Student: How can a binder cover a greasy patch on a helical surface while satisfying the charged groups, mostly acidic, around it? That is the problem posed by this site on a DinB family protein from the Bacteroidota/Chlorobiota group.

The target sequence is: MKSTAQSLREKLEETFSGQPWYGTCIYDIIDKVDFETSFIKTSETAHTIAEILLHMLSWTEEVIDRLNEKPAGVPFSGDWPETSETDEQKWLLWKDDLKLVNASLIKAIEGLPEEKWDQLINDDRGNDSIDTYAELVDGFIQHQVYHAGQIAILNKIIAG

The starting design, a 64-residue minibinder, is: MKFDFPALKRYIGILAEKTGEAMLYALWYSASKRDAEGMYSSAEKYVPDSAEEVLRELNEAARQ

The predicted pose of the binder on its target:
Amino acid sequence: MKSTAQSLREKLEETFSGQPWYGTCIYDIIDKVDFETSFIKTSETAHTIAEILLHMLSWTEEVIDRLNEKPAGVPFSGDWPETSETDEQKWLLWKDDLKLVNASLIKAIEGLPEEKWDQLINDDRGNDSIDTYAELVDGFIQHQVYHAGQIAILNKIIAG
Amino acid sequence: MKFDFPALKRYIGILAEKTGEAMLYALWYSASKRDAEGMYSSAEKYVPDSAEEVLRELNEAARQ
Repeated sequence: MKSTAQSLREKLEETFSGQPWYGTCIYDIIDKVDFETSFIKTSETAHTIAEILLHMLSWTEEVIDRLNEKPAGVPFSGDWPETSETDEQKWLLWKDDLKLVNASLIKAIEGLPEEKWDQLINDDRGNDSIDTYAELVDGFIQHQVYHAGQIAILNKIIAG
Repeated sequence: MKFDFPALKRYIGILAEKTGEAMLYALWYSASKRDAEGMYSSAEKYVPDSAEEVLRELNEAARQ
């Protein structure tokens, strides 16, 4: 019988670098984006692809911190970290950071004791509903797919 | 010690991807957050008898 850690790790890996049944994995979606496209603002209210990537990075860090039993809160890097003027090197570095932070997340998942997965995360903000560790990671994977879909459609709109 | 976090992030990232070692991913994460306490605690978790030596060697190597 597969452990919770193994099951979540496999889902994360399939979602980011595998062949999920519903479509293109996240790394392939991101790799289709030219750096110039990633900084283009499509409307006053829409985030750029680069902003979405940094948002995904920032929340990955928060999930790692919660798996290390730090109190749940706003990510250390901010909910929507500030981007810069168009910069190819920054775009490439942020893509590399996403791979490294996901690898760090996988190590954190593998390191969480199996009995912890059904326990509530450390969240003392007075919320009526608090996730278990398993719900946190599963919901986080859904969050990343949600934003990858936004990246994919923005790239089609901008680049054709 | 004084960590050169930008250099460490780049150098340890390369090593972590090359080797797959859990300690290096933990150190990379701490370096990316500029977290000196995290550097020590991660090294002590994996190599408790040599943590400071390992960190010093990494910090020096990263600057080259």

Tutor: Every structure and every effect on binding here comes from computation, not experiment. The binder's first two helices meet the target, and each variant is compared with the incumbent, the best design so far.

Student: The binder's Ala43, in helix 3, has no lasting contact with the target. Is A43G an upgrade?

Tutor: No, it is predicted to be a large downgrade. The variant has no reliable bound arrangement, which the contacts don't explain. Glycine's flexibility may destabilise the binder's own helix.

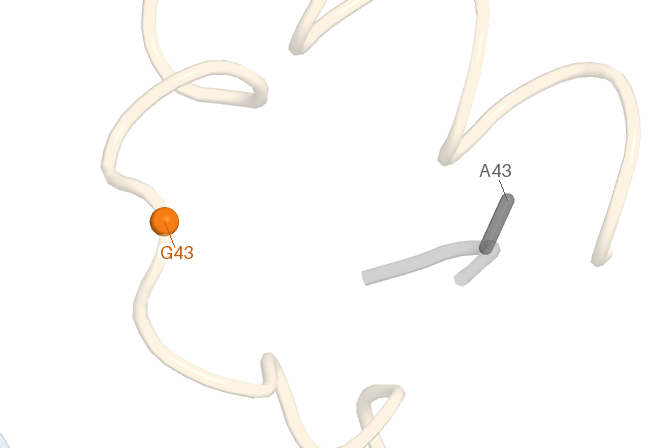
A43G laid onto the incumbent's pose, with the old side chain gray and the new one orange; target residues, blue in close-ups, are too distant to appear. These views use one predicted model apiece and draw its polar contacts as dashes; the text follows the consensus of the predictions, so the two can differ.

Student: The binder's Trp28, in helix 2, rests against the target's Asp97, Leu100 and Val101. Does W28Y improve binding?

Tutor: No, the prediction is a severe regression, and the binder's placement becomes uncertain. Tyrosine's single ring probably covers this largely nonpolar patch less fully than tryptophan's fused rings.

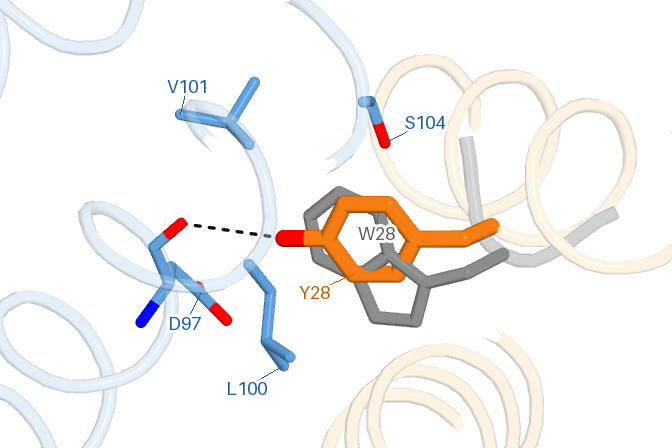
W28Y beside the target's Asp97, Leu100, Val101 and Ser104.

Student: Gly13, in the binder's helix 1, just grazes the target's Leu100. Summarise the consequence of G13L.

Tutor: Greatly reduced predicted binding. No convincing complex emerges. Leucine might seem a natural partner for another leucine, but the absence of a side chain may be what lets the helices approach closely.

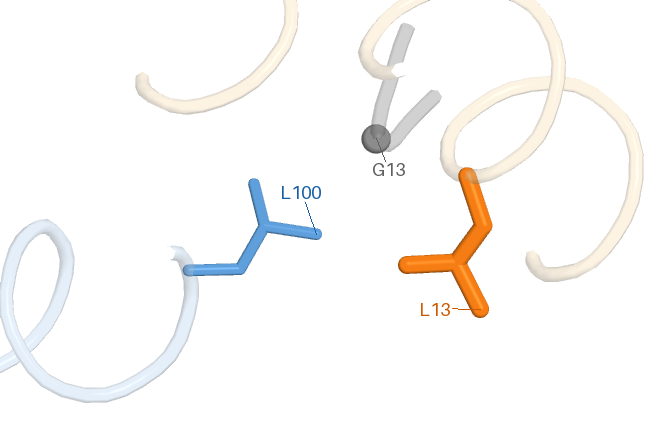
G13L laid onto the incumbent's pose, with the target's Leu100.

Student: Lys18, also in the binder's helix 1, makes no consistent target contact. Does K18Q reduce affinity?

Tutor: No, it raises the predicted affinity, so K18Q is carried forward in a new incumbent. Gln18 has no consistent target contact either, so contacts don't explain the gain. Removing a positive charge may help indirectly.

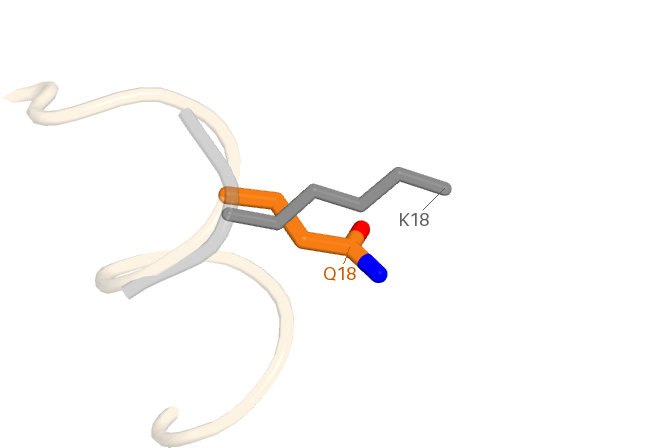
K18Q, with no target residue near enough to be drawn.

Student: With Gln18 in place, the binder's Trp28 still lies on the target's Asp97, Leu100 and Val101. Does W28Y enhance binding in this background?

Tutor: No, it sharply reduces predicted binding. Again the binder cannot be placed with confidence, which suggests that Gln18 does not compensate for the smaller ring.

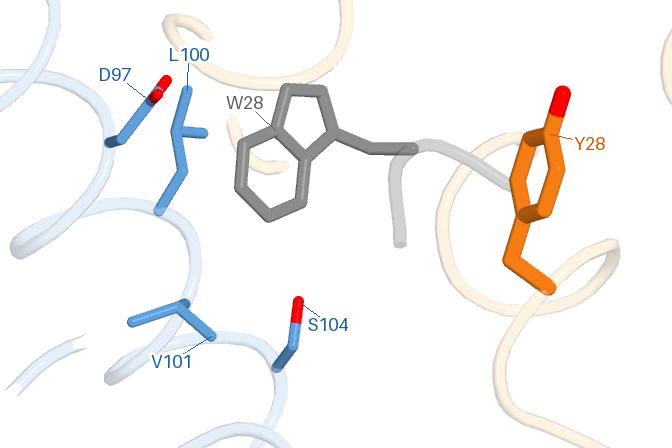
W28Y laid onto the incumbent's pose, with the target's Asp97, Leu100, Val101 and Ser104.

Student: Lys9, in the binder's helix 1, forms a salt bridge with the target's Asp97. Is K9T an upgrade?

Tutor: No, a steep predicted downgrade, with no dependable docking position. Threonine is short and neutral, so loss of the salt bridge is the likely cause.

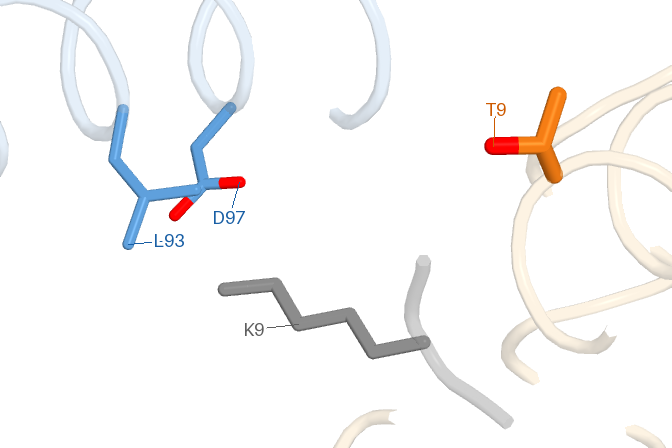
K9T laid onto the incumbent's pose, with the target's Leu93 and Asp97.

Student: K9R keeps the positive charge that pairs with the target's Asp97. Does that variant represent an improvement?

Tutor: No, a major regression is predicted, and the bound arrangement is uncertain. Charge alone is apparently not enough. Arginine's broad, flat guanidinium group may not fit where lysine's compact amine does.

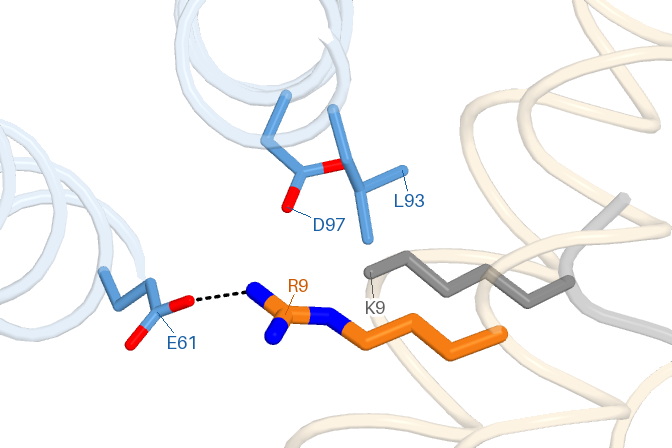
K9R near the target's Glu61, Leu93 and Asp97.

Student: Ala22, in the binder's helix 2, lightly brushes the target's Lys107. Summarise what A22W does to binding.

Tutor: Much reduced binding is expected, and no trustworthy complex is found. Tryptophan can lie along a lysine side chain, but here its bulk probably crowds the edge of the interface.

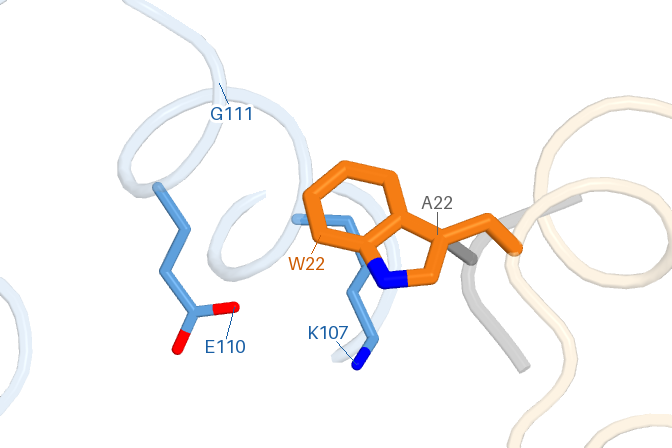
A22W near the target's Lys107, Glu110 and Gly111.

Student: The binder's Tyr29, in helix 2, sits against the target's Glu61, Ile64 and Val101, and hydrogen-bonds to Asp65 and the backbone of Glu61. Does Y29R reduce affinity?

Tutor: No, it leaves predicted affinity about as it is, and the incumbent keeps tyrosine. Arg29 forms salt bridges with the target's Glu61 and Asp65 and leans on Glu61, Ile64 and Ser104. However, the Val101 contact and the bond to Glu61's backbone disappear, as does the backbone hydrogen bond between the binder's Tyr25 and the target's Ser104. Gains and losses seem to cancel.

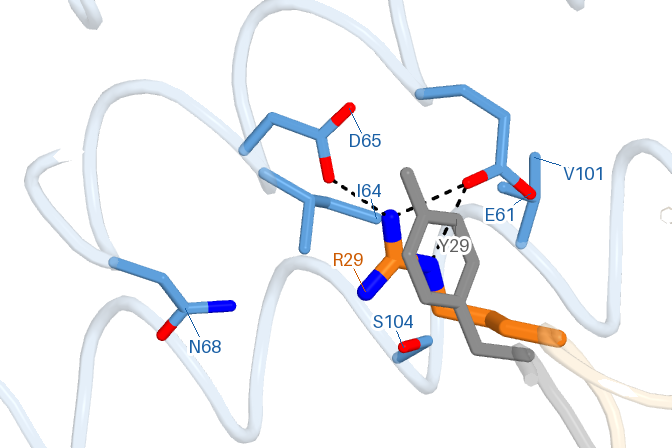
Y29R among the target's Glu61, Ile64, Asp65, Asn68, Val101 and Ser104.

Student: Lys33, in the binder's helix 2, makes a salt bridge to the target's Asp65 and rests on Phe76, in a target loop. Does K33G enhance binding?

Tutor: No, it greatly reduces modelled binding, leaving no well-defined complex. Glycine offers neither the charge nor the hydrocarbon stem, and it may loosen the helix too.

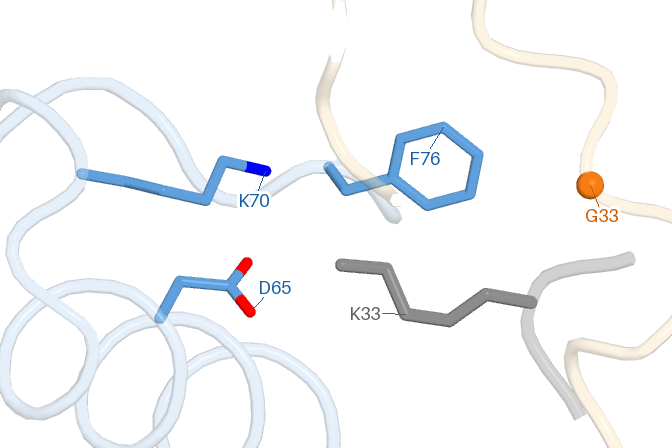
K33G laid onto the incumbent's pose, with the target's Asp65, Lys70 and Phe76.

Student: Back at the binder's Lys9, the partner of the target's Asp97, is K9V an upgrade?

Tutor: No, it is computed to be a large downgrade, with the binder's position unresolved. Valine cannot pair with an acid. Since threonine and arginine also fare badly, this position seems to need both lysine's charge and its shape.

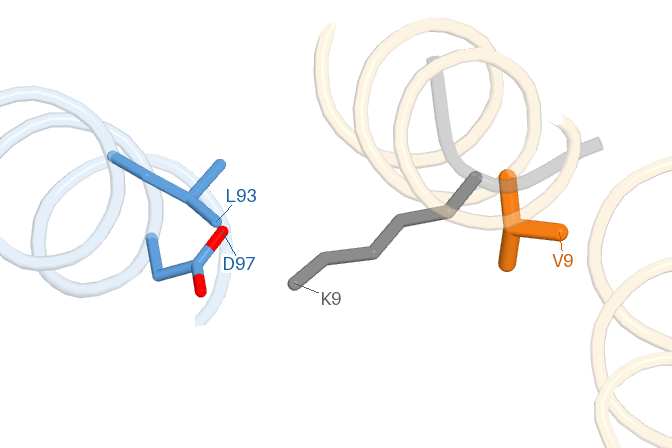
K9V laid onto the incumbent's pose, with the target's Leu93 and Asp97.

Student: K33E reverses the charge of the binder lysine that meets the target's Asp65 and Phe76. Does it improve binding?

Tutor: No, the prediction is a severe regression, without a credible bound structure. Glutamate would probably repel Asp65. Taken with the glycine variant, this suggests that losing lysine's contacts is costly even without repulsion.

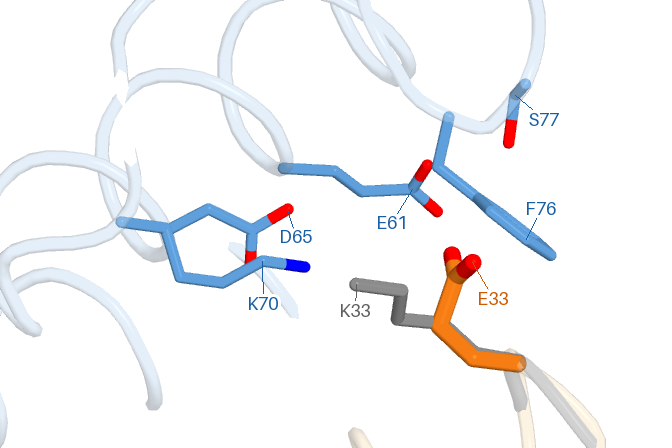
K33E laid onto the incumbent's pose, with the target's Glu61, Asp65, Lys70, Phe76 and Ser77.

Student: W28M puts a flexible, nonpolar side chain where the binder's tryptophan covers the target's Asp97, Leu100 and Val101. Summarise the consequence.

Tutor: Strongly reduced predicted binding, and no reliable placement. With methionine and tyrosine both falling short, the likely requirement is tryptophan's broad, rigid surface, beyond simply being greasy or aromatic.

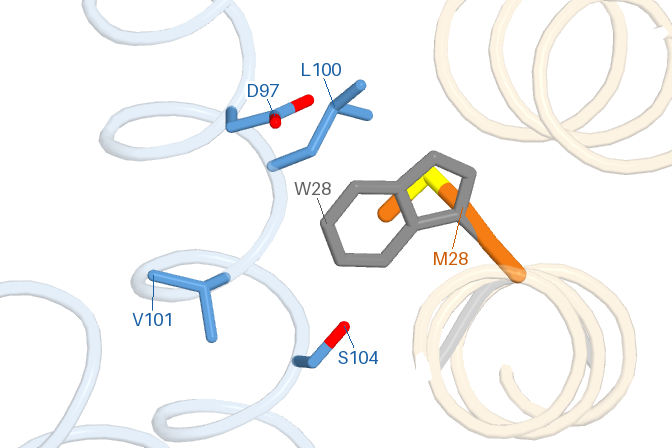
W28M laid onto the incumbent's pose, with the target's Asp97, Leu100, Val101 and Ser104.

Student: Glu17, in the binder's helix 1, lies against the target's Leu100. Does E17D reduce affinity?

Tutor: Yes, it reduces predicted affinity by a wide margin. Asp17 keeps the charge but has no persistent contact with the target. Glutamate's extra methylene probably supplies the reach to Leu100, and aspartate is also less suited to a helix.

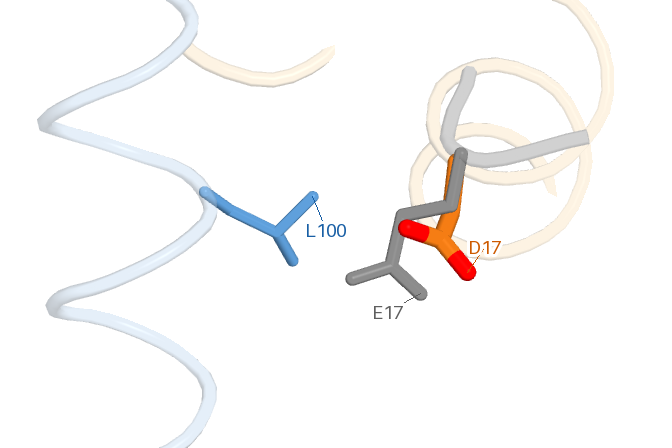
E17D beside the target's Leu100.

Student: Ser32, in the binder's helix 2, has no lasting target contact. Does S32Y enhance binding?

Tutor: Yes, it greatly enhances predicted binding, and S32Y joins K18Q in the new incumbent. Tyr32 hydrogen-bonds to the target's Glu61 and presses against both Glu61 and Asp97. Tyrosine probably spans a gap that serine cannot, adding a ring for packing and a hydroxyl suited to the acidic surroundings.

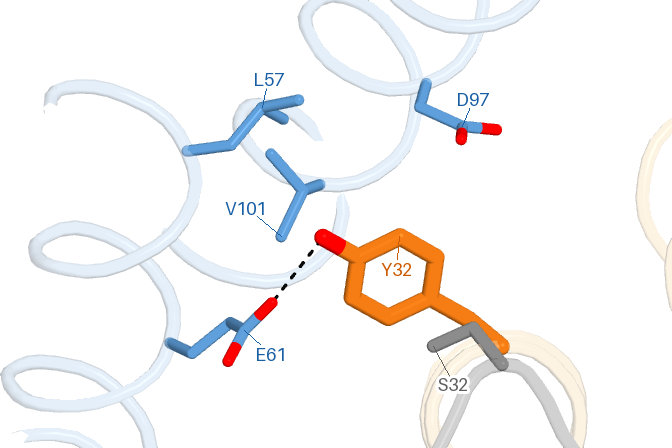
S32Y among the target's Leu57, Glu61, Asp97 and Val101.

Student: The binder's Trp28 now has Tyr32 a helical turn away, and still meets the target's Asp97, Leu100 and Val101. Is W28Y an upgrade here?

Tutor: No, it remains a large predicted downgrade, with no convincing complex. The added neighbouring ring apparently cannot replace the coverage that tryptophan provides.

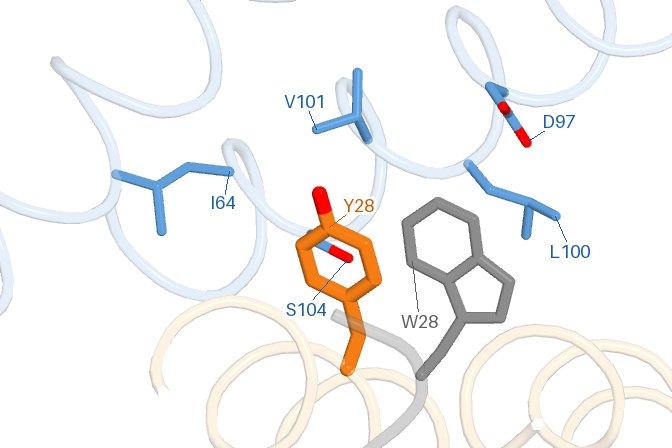
W28Y laid onto the incumbent's pose, with the target's Ile64, Asp97, Leu100, Val101 and Ser104.

Student: Which design is best overall?

Tutor: The one carrying K18Q and S32Y. It is predicted to bind far better than the start, and its interface is modelled with confidence.

Its sequence is: MKFDFPALKRYIGILAEQTGEAMLYALWYSAYKRDAEGMYSSAEKYVPDSAEEVLRELNEAARQ

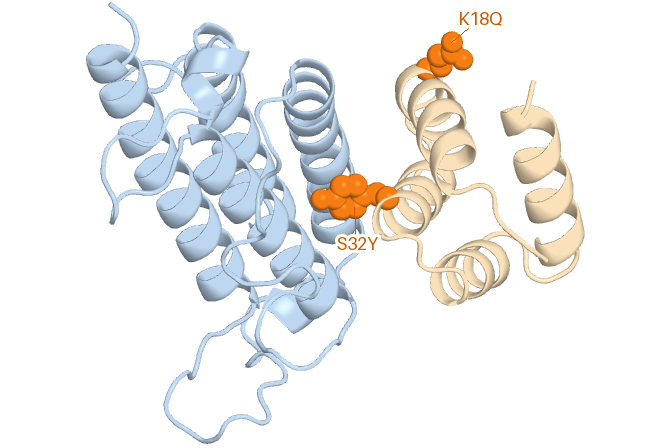
The whole final complex, with the target pale blue, the binder pale orange, and the side chains changed by K18Q and S32Y as orange spheres.

Student: So what does this target want from a binder?

Tutor: The predictions favor an aromatic face on the binder's helix 2. Tryptophan at position 28 covers the target's Asp97, Leu100 and Val101, while tyrosine at 32 reaches Glu61 and Asp97. Position 29 suits a side chain that combines packing with polar bonds to the target's Glu61 and Asp65, and tyrosine and arginine do about equally well.

Around that face, they favor lysines at binder positions 9 and 33, paired with the target's Asp97 and Asp65 respectively, and glutamate at 17 to reach Leu100. Glutamine is preferred to lysine at 18, for reasons the contacts don't reveal. In the final model, the binder's Tyr25 also lies on the target's Ala103, Ser104 and Lys107, and the binder's Gly20 makes a backbone hydrogen bond to that lysine, though no variant tests either position.

The predictions argue against shrinking the binder's Trp28, shortening Glu17, adding bulk at 13 or 22, putting glycine at 43, or giving up either interface lysine. Even a mutation that preserves charge or aromatic character can be costly here, probably because reach and shape matter as well.